Fitting an antibody to a DUF3389 protein

An exposed patch that mixes acidic and hydrophobic side chains asks two things of a binder. The greasy groups favor being covered, while the carboxylates beside them need polar partners to replace any water they lose. The site considered here, on a DUF3389 domain-containing protein from Gammaproteobacteria, poses this problem with a phenylalanine set between two glutamates.

The target sequence is: MVLDFSQGKLIATEFEVQIRLSVANVVLQASAEDVSLRLDPPMIIANGGSVRWSMKLDNSDQLQSLQALLGIDYL

The binder is an antibody Fv that starts as: VH: QVQLQESGPGLVKPSQTLSLTCSFSGFSATDDDMVVGWIRQPSGKGLEWLAYIRYYDPKHYNPSLKSRLTISKDTSKNQVSLKITSVTAADTAVYFCARLYRRRFDYWGQGTLVTVSS VL: DIQMTQSTSSLSASVGDRVTITCRASQRIKKFLAWYQQKPGKAVKLLIYYASSLHSGVPSRFSGSGSGTDYTLTISSLQQEDFATYFCQQGLTASTTFGQGTKLEIK

Structure prediction before any mutation:
Amino acid sequence: MVLDFSQGKLIATEFEVQIRLSVANVVLQASAEDVSLRLDPPMIIANGGSVRWSMKLDNSDQLQSLQALLGIDYL
Amino acid sequence: QVQLQESGPGLVKPSQTLSLTCSFSGFSATDDDMVVGWIRQPSGKGLEWLAYIRYYDPKHYNPSLKSRLTISKDTSKNQVSLKITSVTAADTAVYFCARLYRRRFDYWGQGTLVTVSS
Amino acid sequence: DIQMTQSTSSLSASVGDRVTITCRASQRIKKFLAWYQQKPGKAVKLLIYYASSLHSGVPSRFSGSGSGTDYTLTISSLQQEDFATYFCQQGLTASTTFGQGTKLEIK
Repeated sequence: MVLDFSQGKLIATEFEVQIRLSVANVVLQASAEDVSLRLDPPMIIANGGSVRWSMKLDNSDQLQSLQALLGIDYL
Repeated sequence: QVQLQESGPGLVKPSQTLSLTCSFSGFSATDDDMVVGWIRQPSGKGLEWLAYIRYYDPKHYNPSLKSRLTISKDTSKNQVSLKITSVTAADTAVYFCARLYRRRFDYWGQGTLVTVSS
Repeated sequence: DIQMTQSTSSLSASVGDRVTITCRASQRIKKFLAWYQQKPGKAVKLLIYYASSLHSGVPSRFSGSGSGTDYTLTISSLQQEDFATYFCQQGLTASTTFGQGTKLEIK
């Protein structure tokens, strides 16, 4: 899955999420097993890797697309 | 309508390379969400996943067999191929190709029997 | 590697029985568990995914449950056509694995 959003590009499979921010060439990465999803506000939360991070998507439709790919429940 | 079909040699001699081809329709080889993989089943035994390949992502192999496996894709033909080197009688099995979607194999081929015999 | 164990290799039951098949993972798999049916001479069929979601076209007598490491497939009223081998599969990791299978036989 490739998703363009206001802060950059999200690239994901069932097993991995990567976010490439448009600013400063920042790349955030997490294994899917370390990812939690919140629908409102539409948030990706990564915890369990070397760095804990979170990212807000533009709308709930974008997050629902990611949820369908990852196959995990919302928080 | 999703369909997958395996094509293989039927009989292979020990130490040779086994080559398999999966031809599929109803989805594209360029779809990174619709992944083709290989599973085998020796007679009277369980299912063993071998490999799968994504369009944009690296290939994935069963770690116990990785040194002998090569998976490849021909996107123009909607085909995925598997090679197994240095075969032995333990490689005698029915070989299935199947589509991996959202962590599960939702469509399977009928299977093709490969026998490794002198 | 995550090992998937189906402790019962063979199970006998009569038409109309409620049948339960179990599957245990060597670690927690977050409900990324699927069930498959295999009949001789036929393509393998997906029954259940995400532990409890029924795949399209699968009869409602099939259901799945479980969480963590322990999962079950239930057939609420066994039919003649349900003679098959049933496999569980974990999809948590890229290195996906299957259980050994449970053969369901009619008495």

Numbering runs sequentially along each chain, with binder residues marked VH or VL. Every complex described is a computed model, and every binding outcome is a prediction drawn from such models, not a measurement. Each variant is made from the working design, the best so far, and compared with it.

VH R103K, in CDR-H3, is predicted to weaken binding. Lysine keeps the positive charge but gives up arginine's flat guanidinium group. Neither the starting design nor the variant can be placed reliably on the target, so contacts cannot explain the difference. Arginine stays.

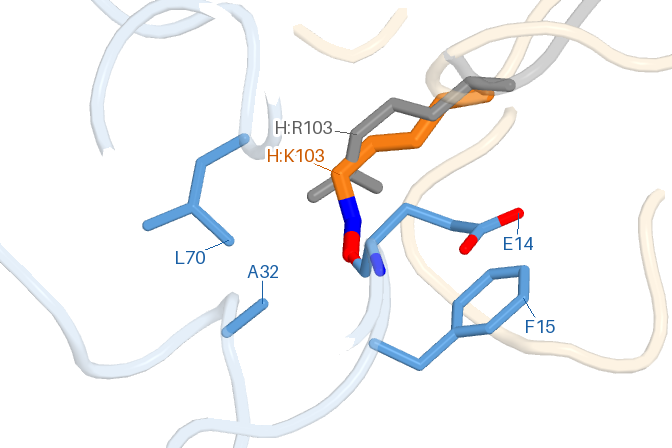
VH R103K is shown with the old side chain in gray, the new one in orange, and target Glu14, Phe15, Ala32 and Leu70 in blue. Throughout, dashed lines are the polar contacts of just the one model drawn; the description keeps to bonds found in a majority of the models.

VH L100F, in the same loop, is predicted to strengthen binding. The previously uncertain complex now has a defined arrangement, with VH Phe100 resting against target Phe15. An aromatic ring probably offers this loop residue a broader partner than branched leucine does. The mutation enters the working design.

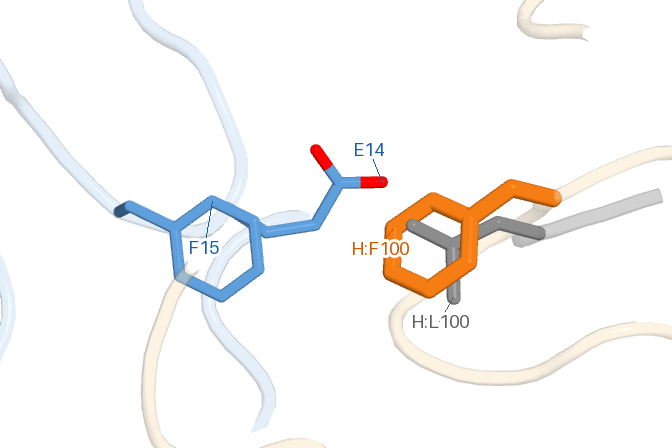
VH L100F is shown beside target Glu14 and Phe15.

VH R54E, in CDR-H2, ranks far lower. In the working design, VH Arg54 lies against target Thr13 and forms a salt bridge with target Glu14. With glutamate there, the model finds no dependable placement. Repulsion between neighboring carboxylates is a likely cause, and the mutation is dropped.

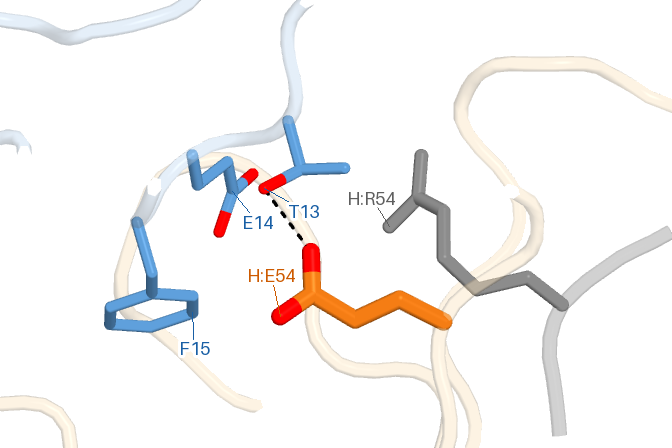
VH R54E appears with target Thr13, Glu14 and Phe15.

Combining VH R102P with VL L92M is expected to hurt binding badly. VH Arg102, in CDR-H3, hydrogen bonds through its backbone to target Glu14 and leans on target Leu69, while VL Leu92, in CDR-L3, only grazes target Phe15. The variant has no settled orientation. Proline lacks a backbone NH and restricts loop shape, which could matter here, but the effects of the two mutations cannot be separated. Neither is kept.

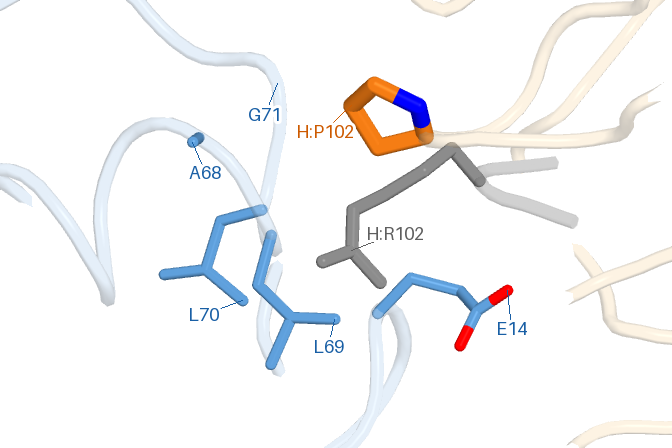
VH R102P is drawn with target Glu14 and the stretch from Ala68 to Gly71.

VH R103N with VL T93A is predicted to impair binding severely. VH Arg103 hydrogen bonds to the target backbone at Glu14 and Leu70 and sits against target Glu14 and Phe15. VL Thr93 makes only glancing contact with that phenylalanine. Asparagine may be too short to span the same backbone groups, though the variant's placement is uncertain and the VL mutation may contribute. Both are set aside.

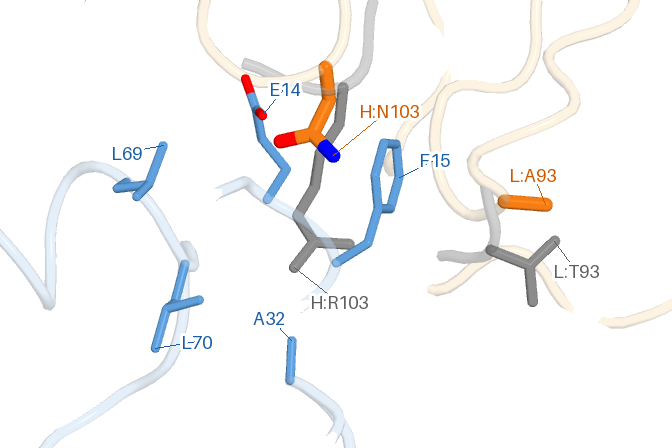
VH R103N and VL T93A are shown with target Glu14, Phe15, Ala32, Leu69 and Leu70.

With VH Y101E, in CDR-H3, the antibody is predicted to bind more weakly. Old and new side chains alike only brush target Glu14, but elsewhere VH Asp32 loses its hydrogen bond to the backbone of target Met1. Added negative charge near the target glutamate may shift the fit. Tyrosine is retained.

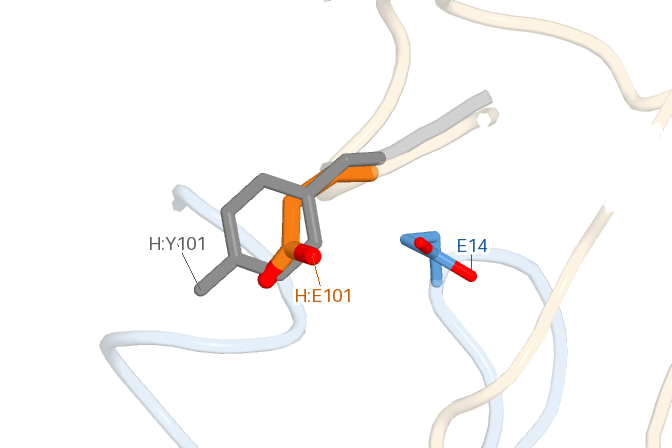
VH Y101E is shown near target Glu14.

VH R102I ranks much lower and is discarded. Where arginine provides a backbone hydrogen bond to target Glu14 and contact with target Leu69, isoleucine leaves the complex poorly defined. It still has a backbone NH, so the trouble may lie in its branching close to the main chain, its shorter reach or its lack of charge.

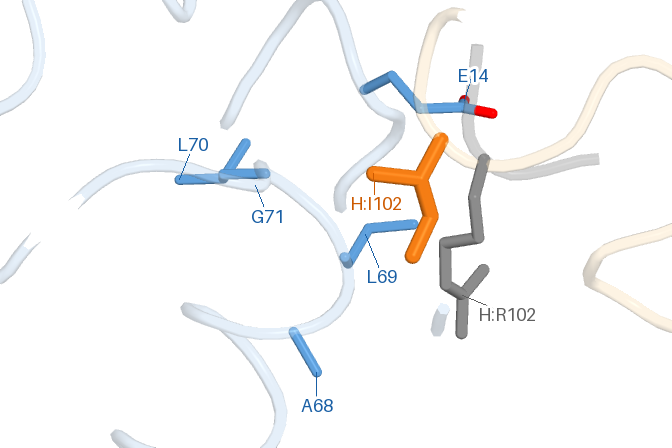
VH R102I appears alongside target Glu14, Ala68, Leu69, Leu70 and Gly71.

Together, VH R54Y and VH R102G are predicted to weaken binding. They replace the arginine that pairs with target Glu14 and the one that meets target Leu69, and the resulting model is too uncertain to show new contacts. Glycine removes a side chain and may loosen CDR-H3, but this comparison cannot assign the loss to either mutation. The working design is unchanged.

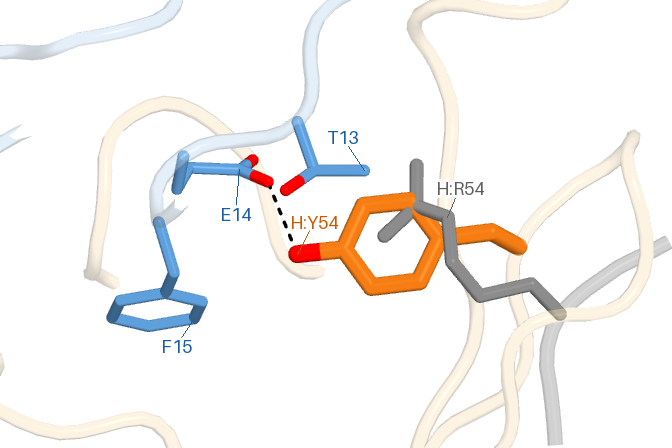
VH R54Y is drawn with target Thr13, Glu14 and Phe15.

The pair VH F100P and VH Y101F ranks lower. The first removes the ring that meets target Phe15, and the second takes the hydroxyl from a residue that hardly reaches target Glu14. No trustworthy arrangement emerges. Lost aromatic packing and a constrained backbone are plausible causes, although neither mutation is tested alone. Neither carries forward.

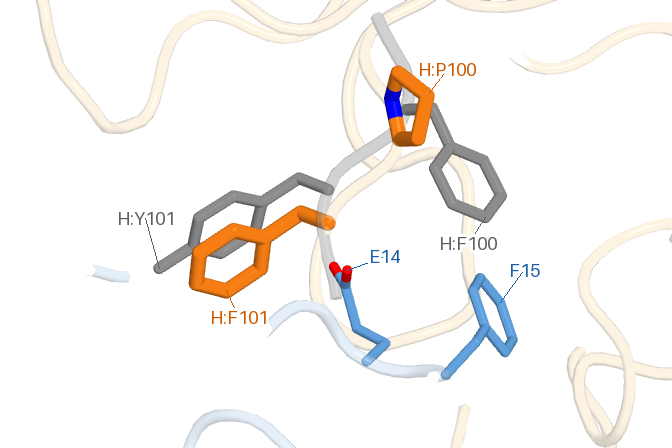
VH F100P and VH Y101F are shown with target Glu14 and Phe15.

VH R102Y is expected to hurt binding greatly. The arrangement in which arginine engages target Glu14 and Leu69 gives way to an unresolved one, so a large side chain is evidently not enough. Every replacement tried here appears in a lower-ranked variant, suggesting that the position favors arginine's flexible reach, its charge or both. Arginine remains.

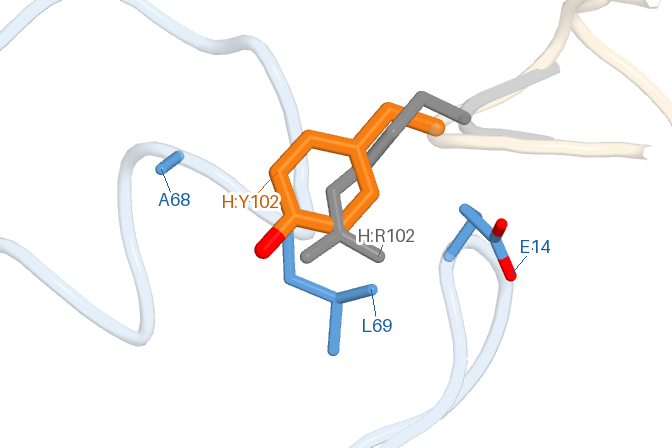
VH R102Y appears with target Glu14, Ala68 and Leu69.

VH Y56F with VH H60Y, both in CDR-H2, is predicted to improve binding greatly. Neither original residue touches the target consistently. Now VH Phe56 settles against target Met1, Val2 and Ile11, a hydrophobic patch on the strands, while VH Tyr60 hydrogen bonds to target Thr13 and Glu16 and presses against target Thr13 and Phe15. Removing a hydroxyl probably makes the first ring easier to bury, whereas the second can use its hydroxyl on a more polar surface. Their separate contributions are unknown.

The surrounding interface adjusts too. VH Pro58 gains contact with target Thr13, and VH Phe100 with target Glu14. Meanwhile VH Asp32 loses its hydrogen bond to the target Met1 backbone, and VH Arg103 comes away from target Phe15. Both mutations join the working design.

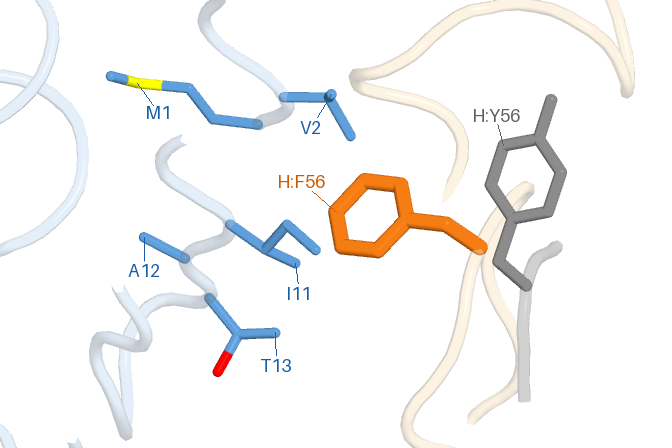
VH Y56F is shown with target Met1, Val2, Ile11, Ala12 and Thr13.

VH Y52W, also in CDR-H2, ranks far lower. Tryptophan makes real contact with target Phe15, which tyrosine only skims. However, VH Phe56 loses target Met1 and Ile11, and VH Pro58 loses target Thr13. The larger ring seems to prop the loop away from the strands, gaining local contact at its neighbors' expense. Tyrosine stays.

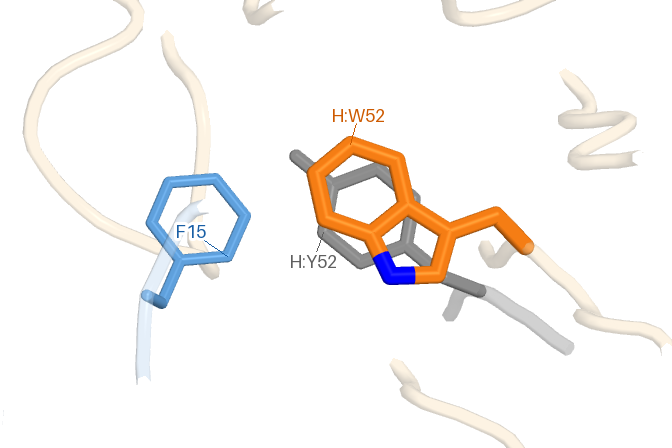
VH Y52W is drawn beside target Phe15.

The variant carrying VH R54D and VH Y60N is predicted to bind much more weakly. It gives up the salt bridge to target Glu14 and the tyrosine that reaches target Thr13, Phe15 and Glu16, and it cannot be positioned with confidence. Aspartate may repel the target glutamate, and asparagine may be too small to stand in for the ring. Either could account for the result, and both are dropped.

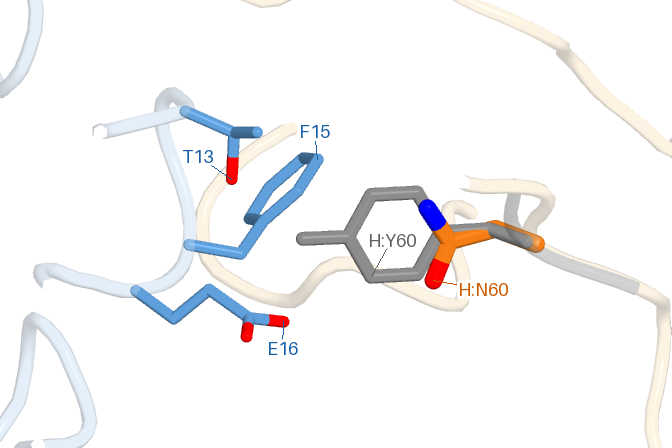
VH Y60N is shown with target Thr13, Phe15 and Glu16, with the variant laid onto the earlier design's pose.

VH R54Y on its own is predicted to strengthen binding. Tyrosine preserves the contact with target Thr13 and trades the salt bridge for a hydrogen bond and packing against target Glu14. Positive charge thus appears dispensable here when a neutral residue can both cover the glutamate and give it a polar partner. The earlier pairing with VH R102G may have masked this benefit, though CDR-H2 has also changed since then. The mutation is kept.

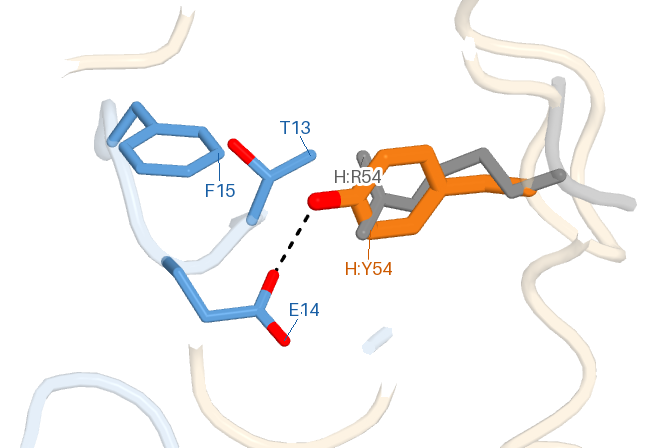
VH R54Y appears beside target Thr13, Glu14 and Phe15.

VH F56Q is predicted to impair binding. Glutamine still meets target Val2 but loses the ring's contacts with target Met1 and Ile11. A polar amide is probably a poor cover for this greasy patch, consistent with the lack of steady contact from the original tyrosine. Phenylalanine is retained.

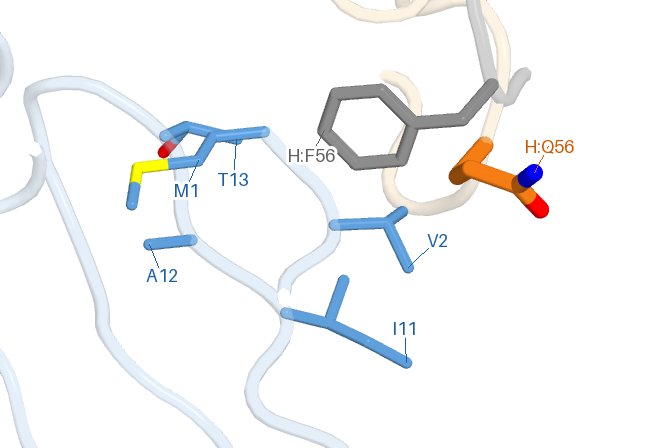
VH F56Q is shown with target Met1, Val2, Ile11, Ala12 and Thr13.

The best design overall carries VH R54Y, Y56F, H60Y and L100F, with VL unchanged. It ranks far above the start and has a confidently modeled interface.

Its sequence is: VH: QVQLQESGPGLVKPSQTLSLTCSFSGFSATDDDMVVGWIRQPSGKGLEWLAYIYYFDPKYYNPSLKSRLTISKDTSKNQVSLKITSVTAADTAVYFCARFYRRRFDYWGQGTLVTVSS VL: DIQMTQSTSSLSASVGDRVTITCRASQRIKKFLAWYQQKPGKAVKLLIYYASSLHSGVPSRFSGSGSGTDYTLTISSLQQEDFATYFCQQGLTASTTFGQGTKLEIK

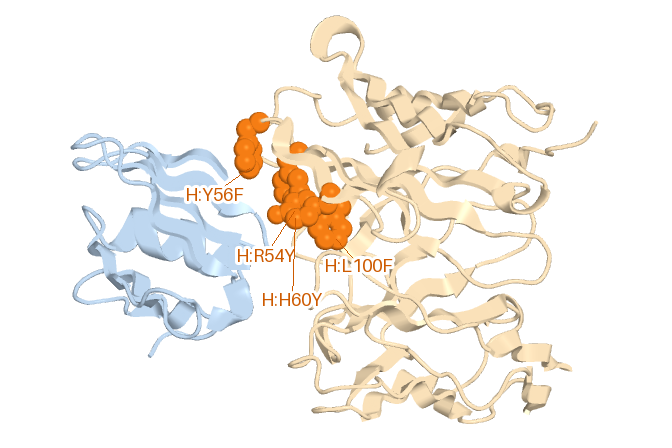
The whole final complex is shown with the target in pale blue, the binder in pale orange, and side chains that differ from the start as orange spheres.

The predictions favor aromatic side chains matched to the polarity of what they cover. VH Phe56 suits the hydrophobic target patch of Met1, Val2 and Ile11, and VH Phe100 lies over target Glu14 and Phe15. Tyrosines at VH 54 and 60 combine packing with hydrogen bonds along the target stretch from Thr13 to Glu16. Arginine is favored at VH 102 and 103, which link target Glu14 to the helical residues Ala68 to Leu70. Supporting contacts come from VH Pro58 on target Thr13, VL Phe32 on target Gly71 and VL Ala94 on target Phe15, though no variant tests them.

The same predictions argue against acidic residues near target Glu14, replacing the arginines at VH 102 and 103, a polar side chain at VH 56, and tryptophan's extra bulk at VH 52.